# Fitting an antibody to a Knr4/Smi1-like domain

The site on this Knr4/Smi1-like domain-containing protein posed a problem of mixed chemistry. Its helices and loops set aliphatic side chains beside acids, bases and amides, so a binder had to cover nonpolar surface while compensating polar groups for the water it displaced. All structures and outcomes described here were computed, and real binding may differ.

Target sequence: MNKNKLINLINENKEPDDFTGGVDERQINLVQDTLNLKLPESYKWFLSNYGSGGLFGVDILGIAKSNIATVIIETESYRNLGINDNLVVIEDIDEYAYCLDTSKMASNECPVIAWDKQTGLDDYNTAENFYEFLYQRLQDAKEAWEEDF

Starting antibody Fv: VH: DVQLQESGPSLVKPSQTLSLTCSVTGDSVTNFYWSWIRKFPGNRLEYMGYVYYDGSTGYNPSLKSRISITRDTSKNQYYLDLNSVTTEDTATYYCANTRRYYWGQGTLVTVSA VL: DIVLTQSPATLSVTPGNSVSLSCRASQSVYFYLHWYQQKSHESPRLLIKYVFLQQSGIPSRFRGRGRGTRFRLSINSVETEDFGMYFCQQLYTPLLTFGGGTKLEIK

Backbone model:
Amino acid sequence: MNKNKLINLINENKEPDDFTGGVDERQINLVQDTLNLKLPESYKWFLSNYGSGGLFGVDILGIAKSNIATVIIETESYRNLGINDNLVVIEDIDEYAYCLDTSKMASNECPVIAWDKQTGLDDYNTAENFYEFLYQRLQDAKEAWEEDF
Amino acid sequence: DVQLQESGPSLVKPSQTLSLTCSVTGDSVTNFYWSWIRKFPGNRLEYMGYVYYDGSTGYNPSLKSRISITRDTSKNQYYLDLNSVTTEDTATYYCANTRRYYWGQGTLVTVSA
Amino acid sequence: DIVLTQSPATLSVTPGNSVSLSCRASQSVYFYLHWYQQKSHESPRLLIKYVFLQQSGIPSRFRGRGRGTRFRLSINSVETEDFGMYFCQQLYTPLLTFGGGTKLEIK
């Protein structure tokens, strides 16, 4: 349900170079093996179709066809700062890092949480899965973008 | 706090099987990669192989006919068996999770008559 | 099977001087390369992950650079605590490999 809404939102708004481009299963496995964790199917779908990037100033971390993996670099950087090893950083913003919480994987999906950079605490789930997170994130960003006119 | 500790004999005779145990606390051996690595007297490190969360294994080709890595999830342990040892197998043996950067303290195994 | 070749095998240096250690891969490992330090009777200690990303608690005098098949670890103003073995390690493939090591010793 949310996947189809997300696809429509992206297709209606994307421009050339908004996304780095989808990657194959070997590259997705490289992310999982490197971070030593299982990714939810929704985020793997994003990597497979888009790689990394976003719309309206939203920039989702991922992996490019060149094997440059922003999701690996940022996640490993935050592991140096004490983030739990089961969190995957998918977007880095001012006071928060949005993370997949793979410790709560169920039915091949996991919630998205906001990790507070100042306290190191995770708050309530921001979304039940990545599809819901990205859809809501892009919709909110689109509304803010349009209000500047 | 994740801790890994090697245990087993410190002396093994040539042609015998070297068997080591890694005991893991603070994490589950059903999660991620769990590995064996050895350091030879000349300080060279050799990655020996791994067992993965699904029970599959991968072994260094130079050891493939002699090595077996197994686990016991009820004891939270994993094991190294290295068959038909020679004096060239004298080394310090480490269990490790090299993707989460956990290492055991190492155990010296000497192979001599 | 990815072979990592480290040079030199031994590097003698007077404390206070700077050094650079080399690691070459037989095929591209992109940025999937780590540097370890190992002192006598200790387990390997991770210094730098993914070529550039310095571990917490590692002095800033350790810096990594490179990509693809050629990598270097620089140590500016070597201190007496830095002597020991240094290994590169690739993680581009599931079966990991280590370089042969460089011994850093006092001149």

Numbering runs sequentially along each chain. Antibody residues are marked VH or VL, and unmarked residues belong to the target. Each round was compared with the parent sequence, the best design up to that point.

## Round 1

With VL Gln54→Leu + VL Leu91→Phe, the antibody was predicted to be a looser partner, and the parent sequence stayed. In CDR-L2, VL Gln54 had hydrogen-bonded through its backbone to the target's Asn80, while VL Leu91 in CDR-L3 had only grazed Thr34. The variant could not be placed reliably on the target, leaving both the cause and the responsible mutation unknown.

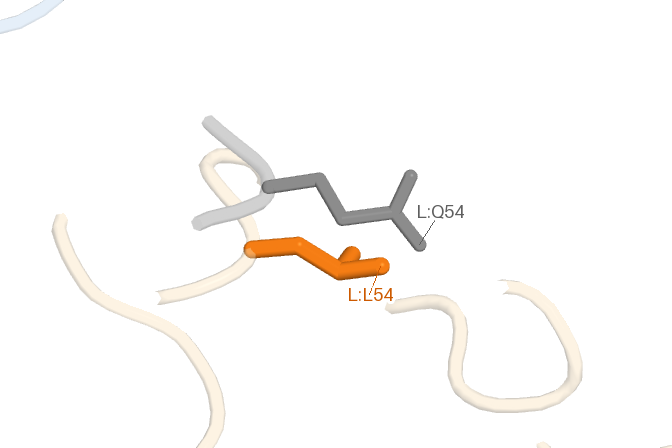
VL Gln54→Leu, with the old side chain gray and the new one orange; target residues, blue in the close-ups, are too distant to appear here. Dashes in these pictures mark polar contacts in a single prediction; the text goes by what most predictions agree on, which may be fewer bonds.

## Round 2

VL Tyr92→Gln was a predicted regression from the parent sequence and was dropped. This CDR-L3 tyrosine had rested against the target's helical Arg26 and Leu30. No dependable binding geometry emerged for the variant. A flexible amide was probably a poor substitute for a broad ring over these long side chains.

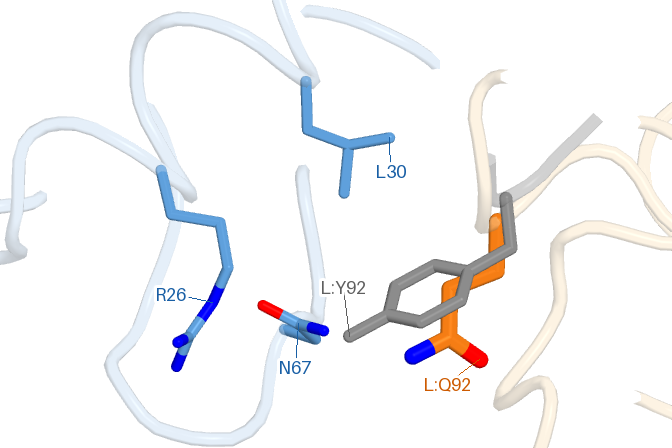
VL Tyr92→Gln beside target Arg26, Leu30 and Asn67.

## Round 3

The computed effect of VL Gln55→Asn was favorable, and it entered the parent sequence. Both amides at this CDR-L2 position made only glancing contact with Asn80. Elsewhere, VH Tyr101 gained a hydrogen bond to Glu76, and VL Ser56 settled against Asn80. The benefit may therefore have been indirect, with the shorter side chain letting neighbors fit better.

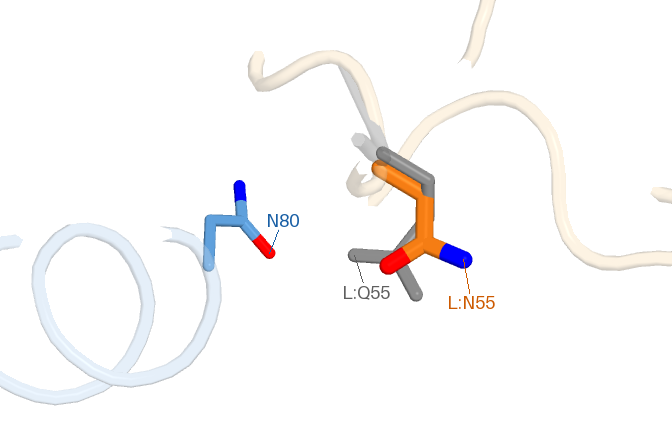
VL Gln55→Asn near target Asn80.

## Round 4

VL Tyr30→Ile was judged about neutral for predicted binding and was not kept. The CDR-L1 tyrosine had covered Ser66 and Asn67 in a target loop, whereas isoleucine reached only Asn67. VH Tyr53 meanwhile gained contact with Lys38. An aromatic ring appeared dispensable against this polar loop.

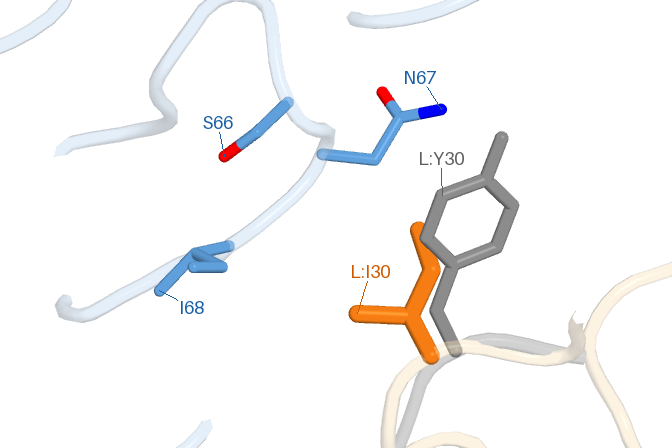
VL Tyr30→Ile with target Ser66, Asn67 and Ile68.

## Round 5

VL Asn55→Val + VL Tyr92→Ser gave what was expected to be a much looser partner, and the pair was discarded. VL Asn55 had merely brushed Asn80, while VL Tyr92 had lain against Leu30. The variant's placement was too uncertain to assign contacts. Losing the ring was a plausible cause, consistent with round 2, but the valine may also have contributed.

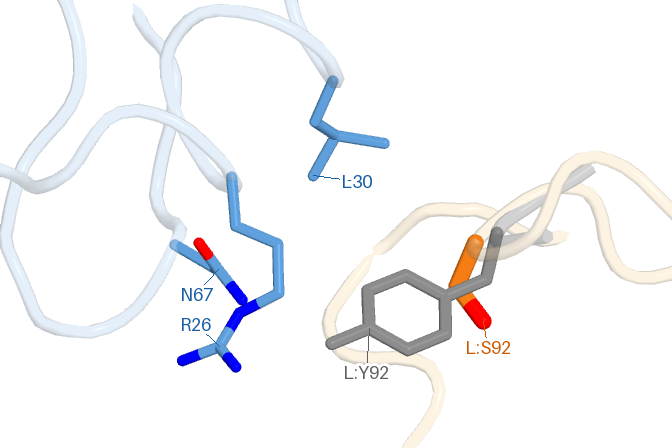
VL Tyr92→Ser with target Arg26, Leu30 and Asn67.

## Round 6

VL Ser28→Asp + VL Tyr30→Ile was a predicted improvement on the parent sequence, and both were carried forward. Neither serine nor aspartate at VL position 28 in CDR-L1 held a steady target contact, and the isoleucine again touched Asn67 without Ser66. VL Phe52 replaced VL Tyr50 against Ile73, and VL Tyr32 lost a hydrogen bond to the Asn67 backbone.

Because the isoleucine alone had been neutral, the gain pointed to the aspartate, by itself or in combination. The contacts did not explain it.

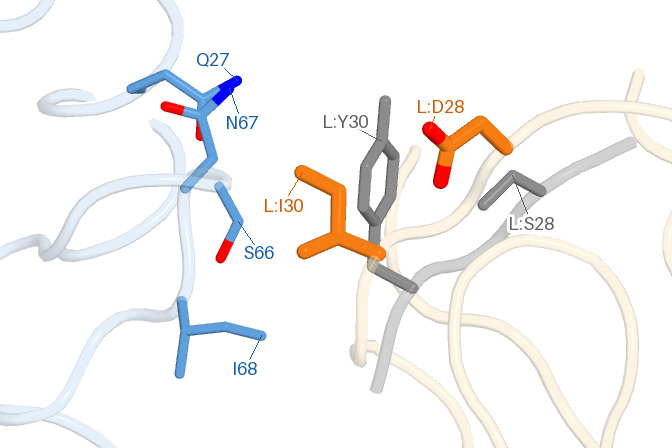
VL Tyr30→Ile + VL Ser28→Asp with target Gln27, Ser66, Asn67 and Ile68.

## Round 7

For VH Tyr33→Phe, the modelled effect was favorable, and the mutation was retained. The CDR-H1 tyrosine had hydrogen-bonded to the target's Asp33, packed against it, and made a backbone hydrogen bond to Asn36. Phenylalanine kept only the packing. VH Arg99 gained a hydrogen bond to the Asp33 backbone, while VH Asn31 lost its bond to Asn36 and VL Phe52 left Ile73.

The ring seemed to matter more than its hydroxyl. An interfacial hydrogen bond replaces bonds to water, so its net value can be small.

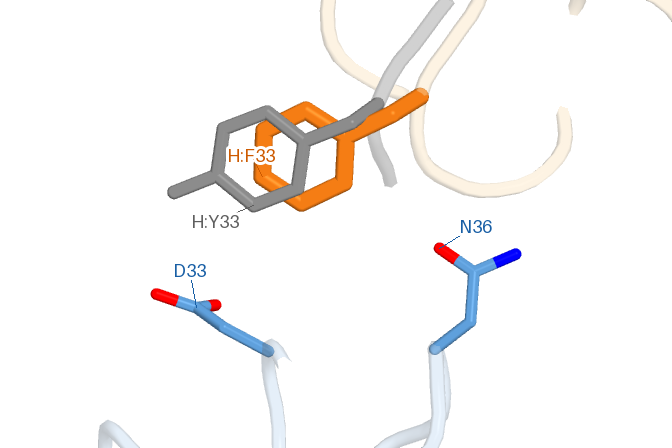
VH Tyr33→Phe against target Asp33 and Asn36.

## Round 8

VH Arg100→His was assessed as strongly unfavorable for predicted binding and was rejected. The CDR-H3 arginine had formed a salt bridge with Asp85 and a hydrogen bond to the Asn36 backbone, packing against both residues despite the like charge of nearby Arg79. The variant had no trustworthy docked position. Histidine, shorter and mostly uncharged at neutral pH, presumably could not serve both partners.

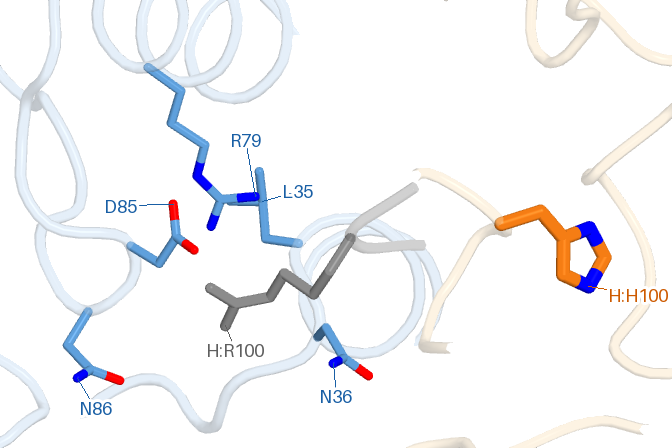
VH Arg100→His, laid onto the earlier design's pose, with target Leu35, Asn36, Arg79, Asp85 and Asn86.

## Round 9

Carrying VL Lys49→Ser, the antibody was modelled as a looser partner, so the lysine stayed. Although a framework residue, it had made a salt bridge with Glu76 and hydrogen bonds to the Glu76 backbone and to Asn80. Serine made no lasting contact, and the hydrogen bonds from VH Tyr101 to Glu76 and VH Arg99 to Asp33 also disappeared. This part of the helix apparently needed both reach and positive charge.

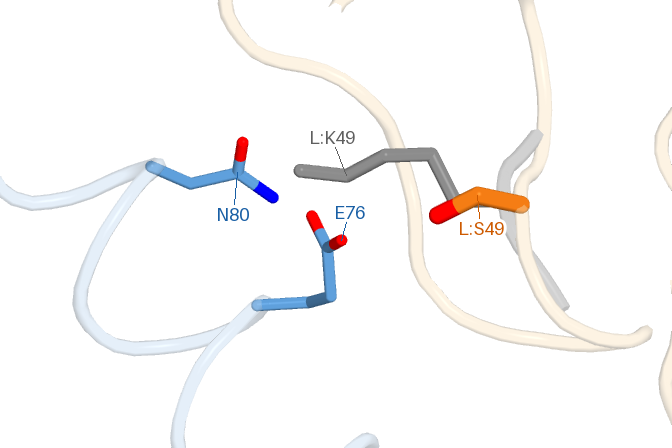
VL Lys49→Ser with target Glu76 and Asn80.

## Round 10

VH Phe32→Tyr brought essentially no predicted change from the parent sequence and was not adopted. The CDR-H1 phenylalanine had packed against Asn36 and Leu37. Tyrosine extended that packing to Gln32 and Asp33 and hydrogen-bonded to the backbone of Leu37 and Lys38. VL Arg67 gained a backbone partner in Ser66, while VH Arg99 lost its bond to Asp33. The added contacts may only have offset that loss and the cost of desolvating a hydroxyl.

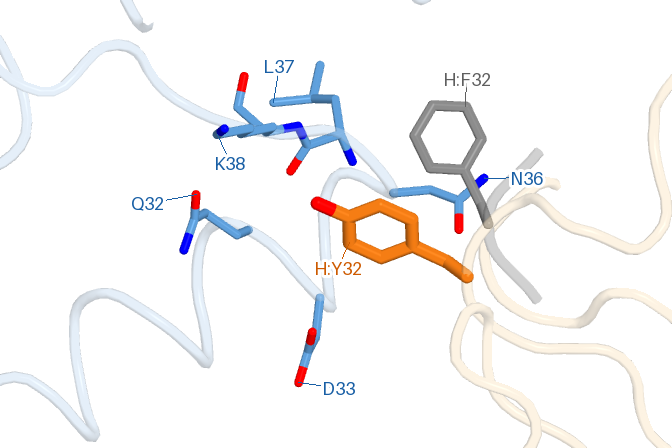
VH Phe32→Tyr with target Gln32, Asp33, Asn36, Leu37 and Lys38.

## Round 11

The computed effect of VH Tyr53→Leu + VL Tyr50→Phe was strongly favorable, and both joined the parent sequence. In CDR-H2, leucine only skimmed Lys38, against which tyrosine had packed. In CDR-L2, phenylalanine preserved the packing on Thr34, Ile72 and Glu76 but gave up a hydrogen bond to Glu76. VH Arg99 lost its bond to the Asp33 backbone.

Glu76 still had VL Lys49 and VH Tyr101 as polar partners, so the VL Tyr50 hydroxyl may have been redundant. Fewer contacts did not explain so large a gain, however, and neither mutation was tested alone.

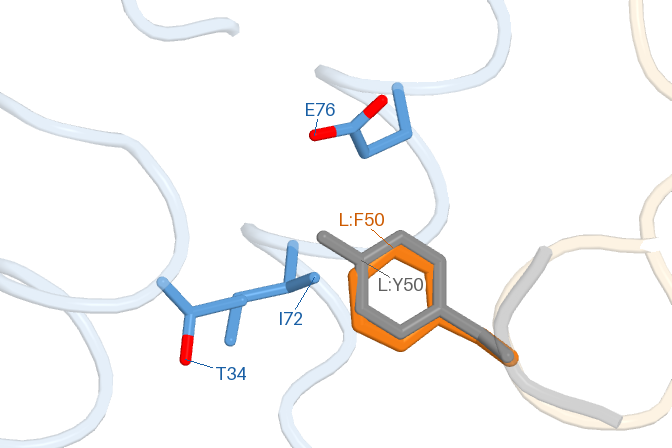
VL Tyr50→Phe against target Thr34, Ile72 and Glu76.

## Round 12

VL Leu53→Asp was evaluated as markedly unfavorable for predicted binding and was set aside. The CDR-L2 leucine had lain across Glu76 and Ser77, and aspartate exchanged this for a hydrogen bond to Asn80. New contacts appeared at Gln32 and Asn67, but VH Tyr101, VL Phe31 and VL Tyr32 lost packing on Glu76, Ile72 and Thr34, respectively. A carboxylate near Glu76 probably added repulsion while removing nonpolar cover.

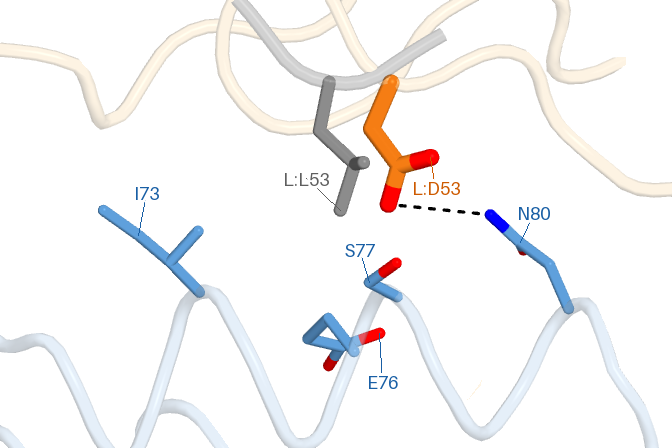
VL Leu53→Asp with target Ile73, Glu76, Ser77 and Asn80.

## Round 13

With VH Phe33→Ser + VH Leu53→Val, the target was expected to find a looser partner, and neither mutation was kept. Serine gave up the ring's packing on Asp33 and scarcely reached Asn36, while valine lost leucine's faint contact with Lys38. VH Tyr52 also stopped packing on Asp33, although VH Arg99 gained contact with Asp33 and Asn36. Lost bulk around Asp33 was a likely cause, but the two effects were not separated.

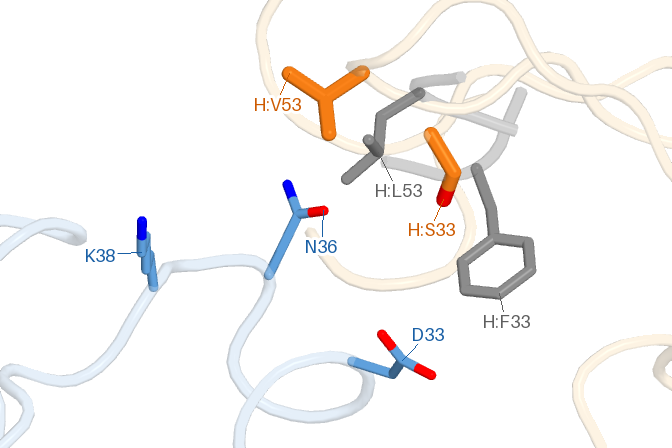
VH Phe33→Ser + VH Leu53→Val with target Asp33, Asn36 and Lys38.

## Round 14

VH Phe32→Arg was a modelled step back from the parent sequence and was not retained. Phenylalanine by then lay against Asp33, Asn36, Leu37 and Lys38. Arginine made a salt bridge with Asp33, hydrogen-bonded to the backbone of Gln32 and Leu37, and packed on Gln32 and Asn36, while VL Tyr32 lost contact with Thr34. Since tyrosine had been tolerated here, the position seemed to prefer a ring, whose packing the new polar bonds did not repay.

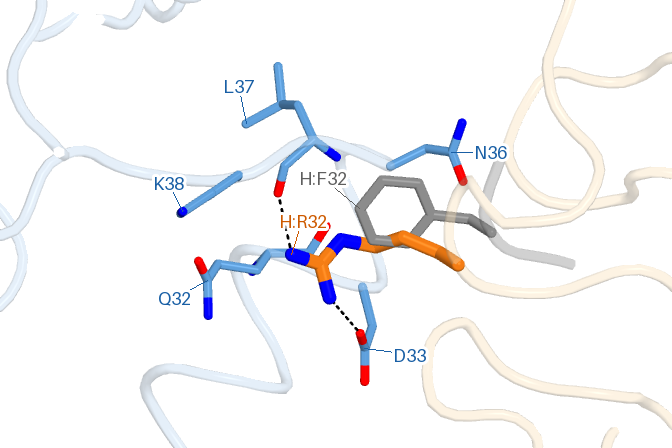
VH Phe32→Arg with target Gln32, Asp33, Asn36, Leu37 and Lys38.

## The resulting antibody

The best design came from round 11 and carried VH Tyr33→Phe + VH Tyr53→Leu + VL Ser28→Asp + VL Tyr30→Ile + VL Tyr50→Phe + VL Gln55→Asn. It was predicted to bind far better than the starting antibody, with a confidently modelled interface.

Final sequence: VH: DVQLQESGPSLVKPSQTLSLTCSVTGDSVTNFFWSWIRKFPGNRLEYMGYVYLDGSTGYNPSLKSRISITRDTSKNQYYLDLNSVTTEDTATYYCANTRRYYWGQGTLVTVSA VL: DIVLTQSPATLSVTPGNSVSLSCRASQDVIFYLHWYQQKSHESPRLLIKFVFLQNSGIPSRFRGRGRGTRFRLSINSVETEDFGMYFCQQLYTPLLTFGGGTKLEIK

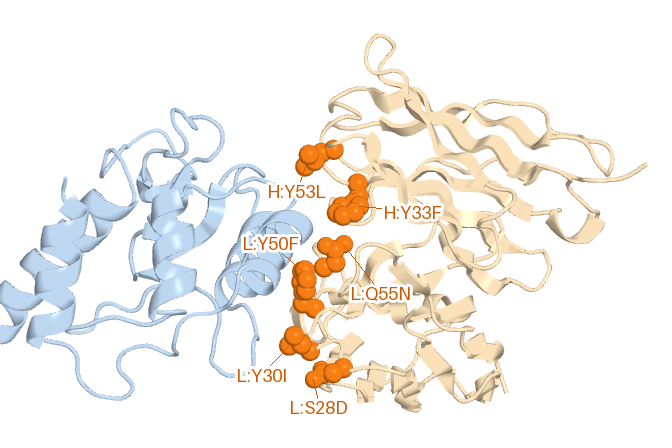
The final complex, with the target pale blue, the antibody pale orange and the side chains that differ from the start as orange spheres.

## What the target asked of a binder

The predictions favored two long, positively charged anchors: VH Arg100 at Asp85 and Asn36, and VL Lys49 at Glu76 and Asn80. Around them they favored rings, with phenylalanine or tyrosine at VH position 32 over Asn36 and Leu37, VH Phe33 against Asp33, and VL Tyr92 over Arg26 and Leu30. Nonpolar VL Leu53 suited the helix surface at Glu76 and Ser77.

The best model also had VL Phe31, VL Tyr32 and VL Phe50 clustered around Ile72, with VH Tyr52 and VH Tyr101 hydrogen-bonding to Asp33 and Glu76, respectively. Of these, only VL position 50 was varied. VL Asn55 and VL Asp28, the latter alongside VL Ile30, were favored despite little or no direct contact.

The predictions argued against shortening either anchor, replacing the rings at VH positions 32 and 33 or VL position 92 with nonaromatic polar residues, and placing an acid beside Glu76. An extra hydrogen bond or salt bridge was no guarantee of better predicted binding, particularly when it came at the expense of packing.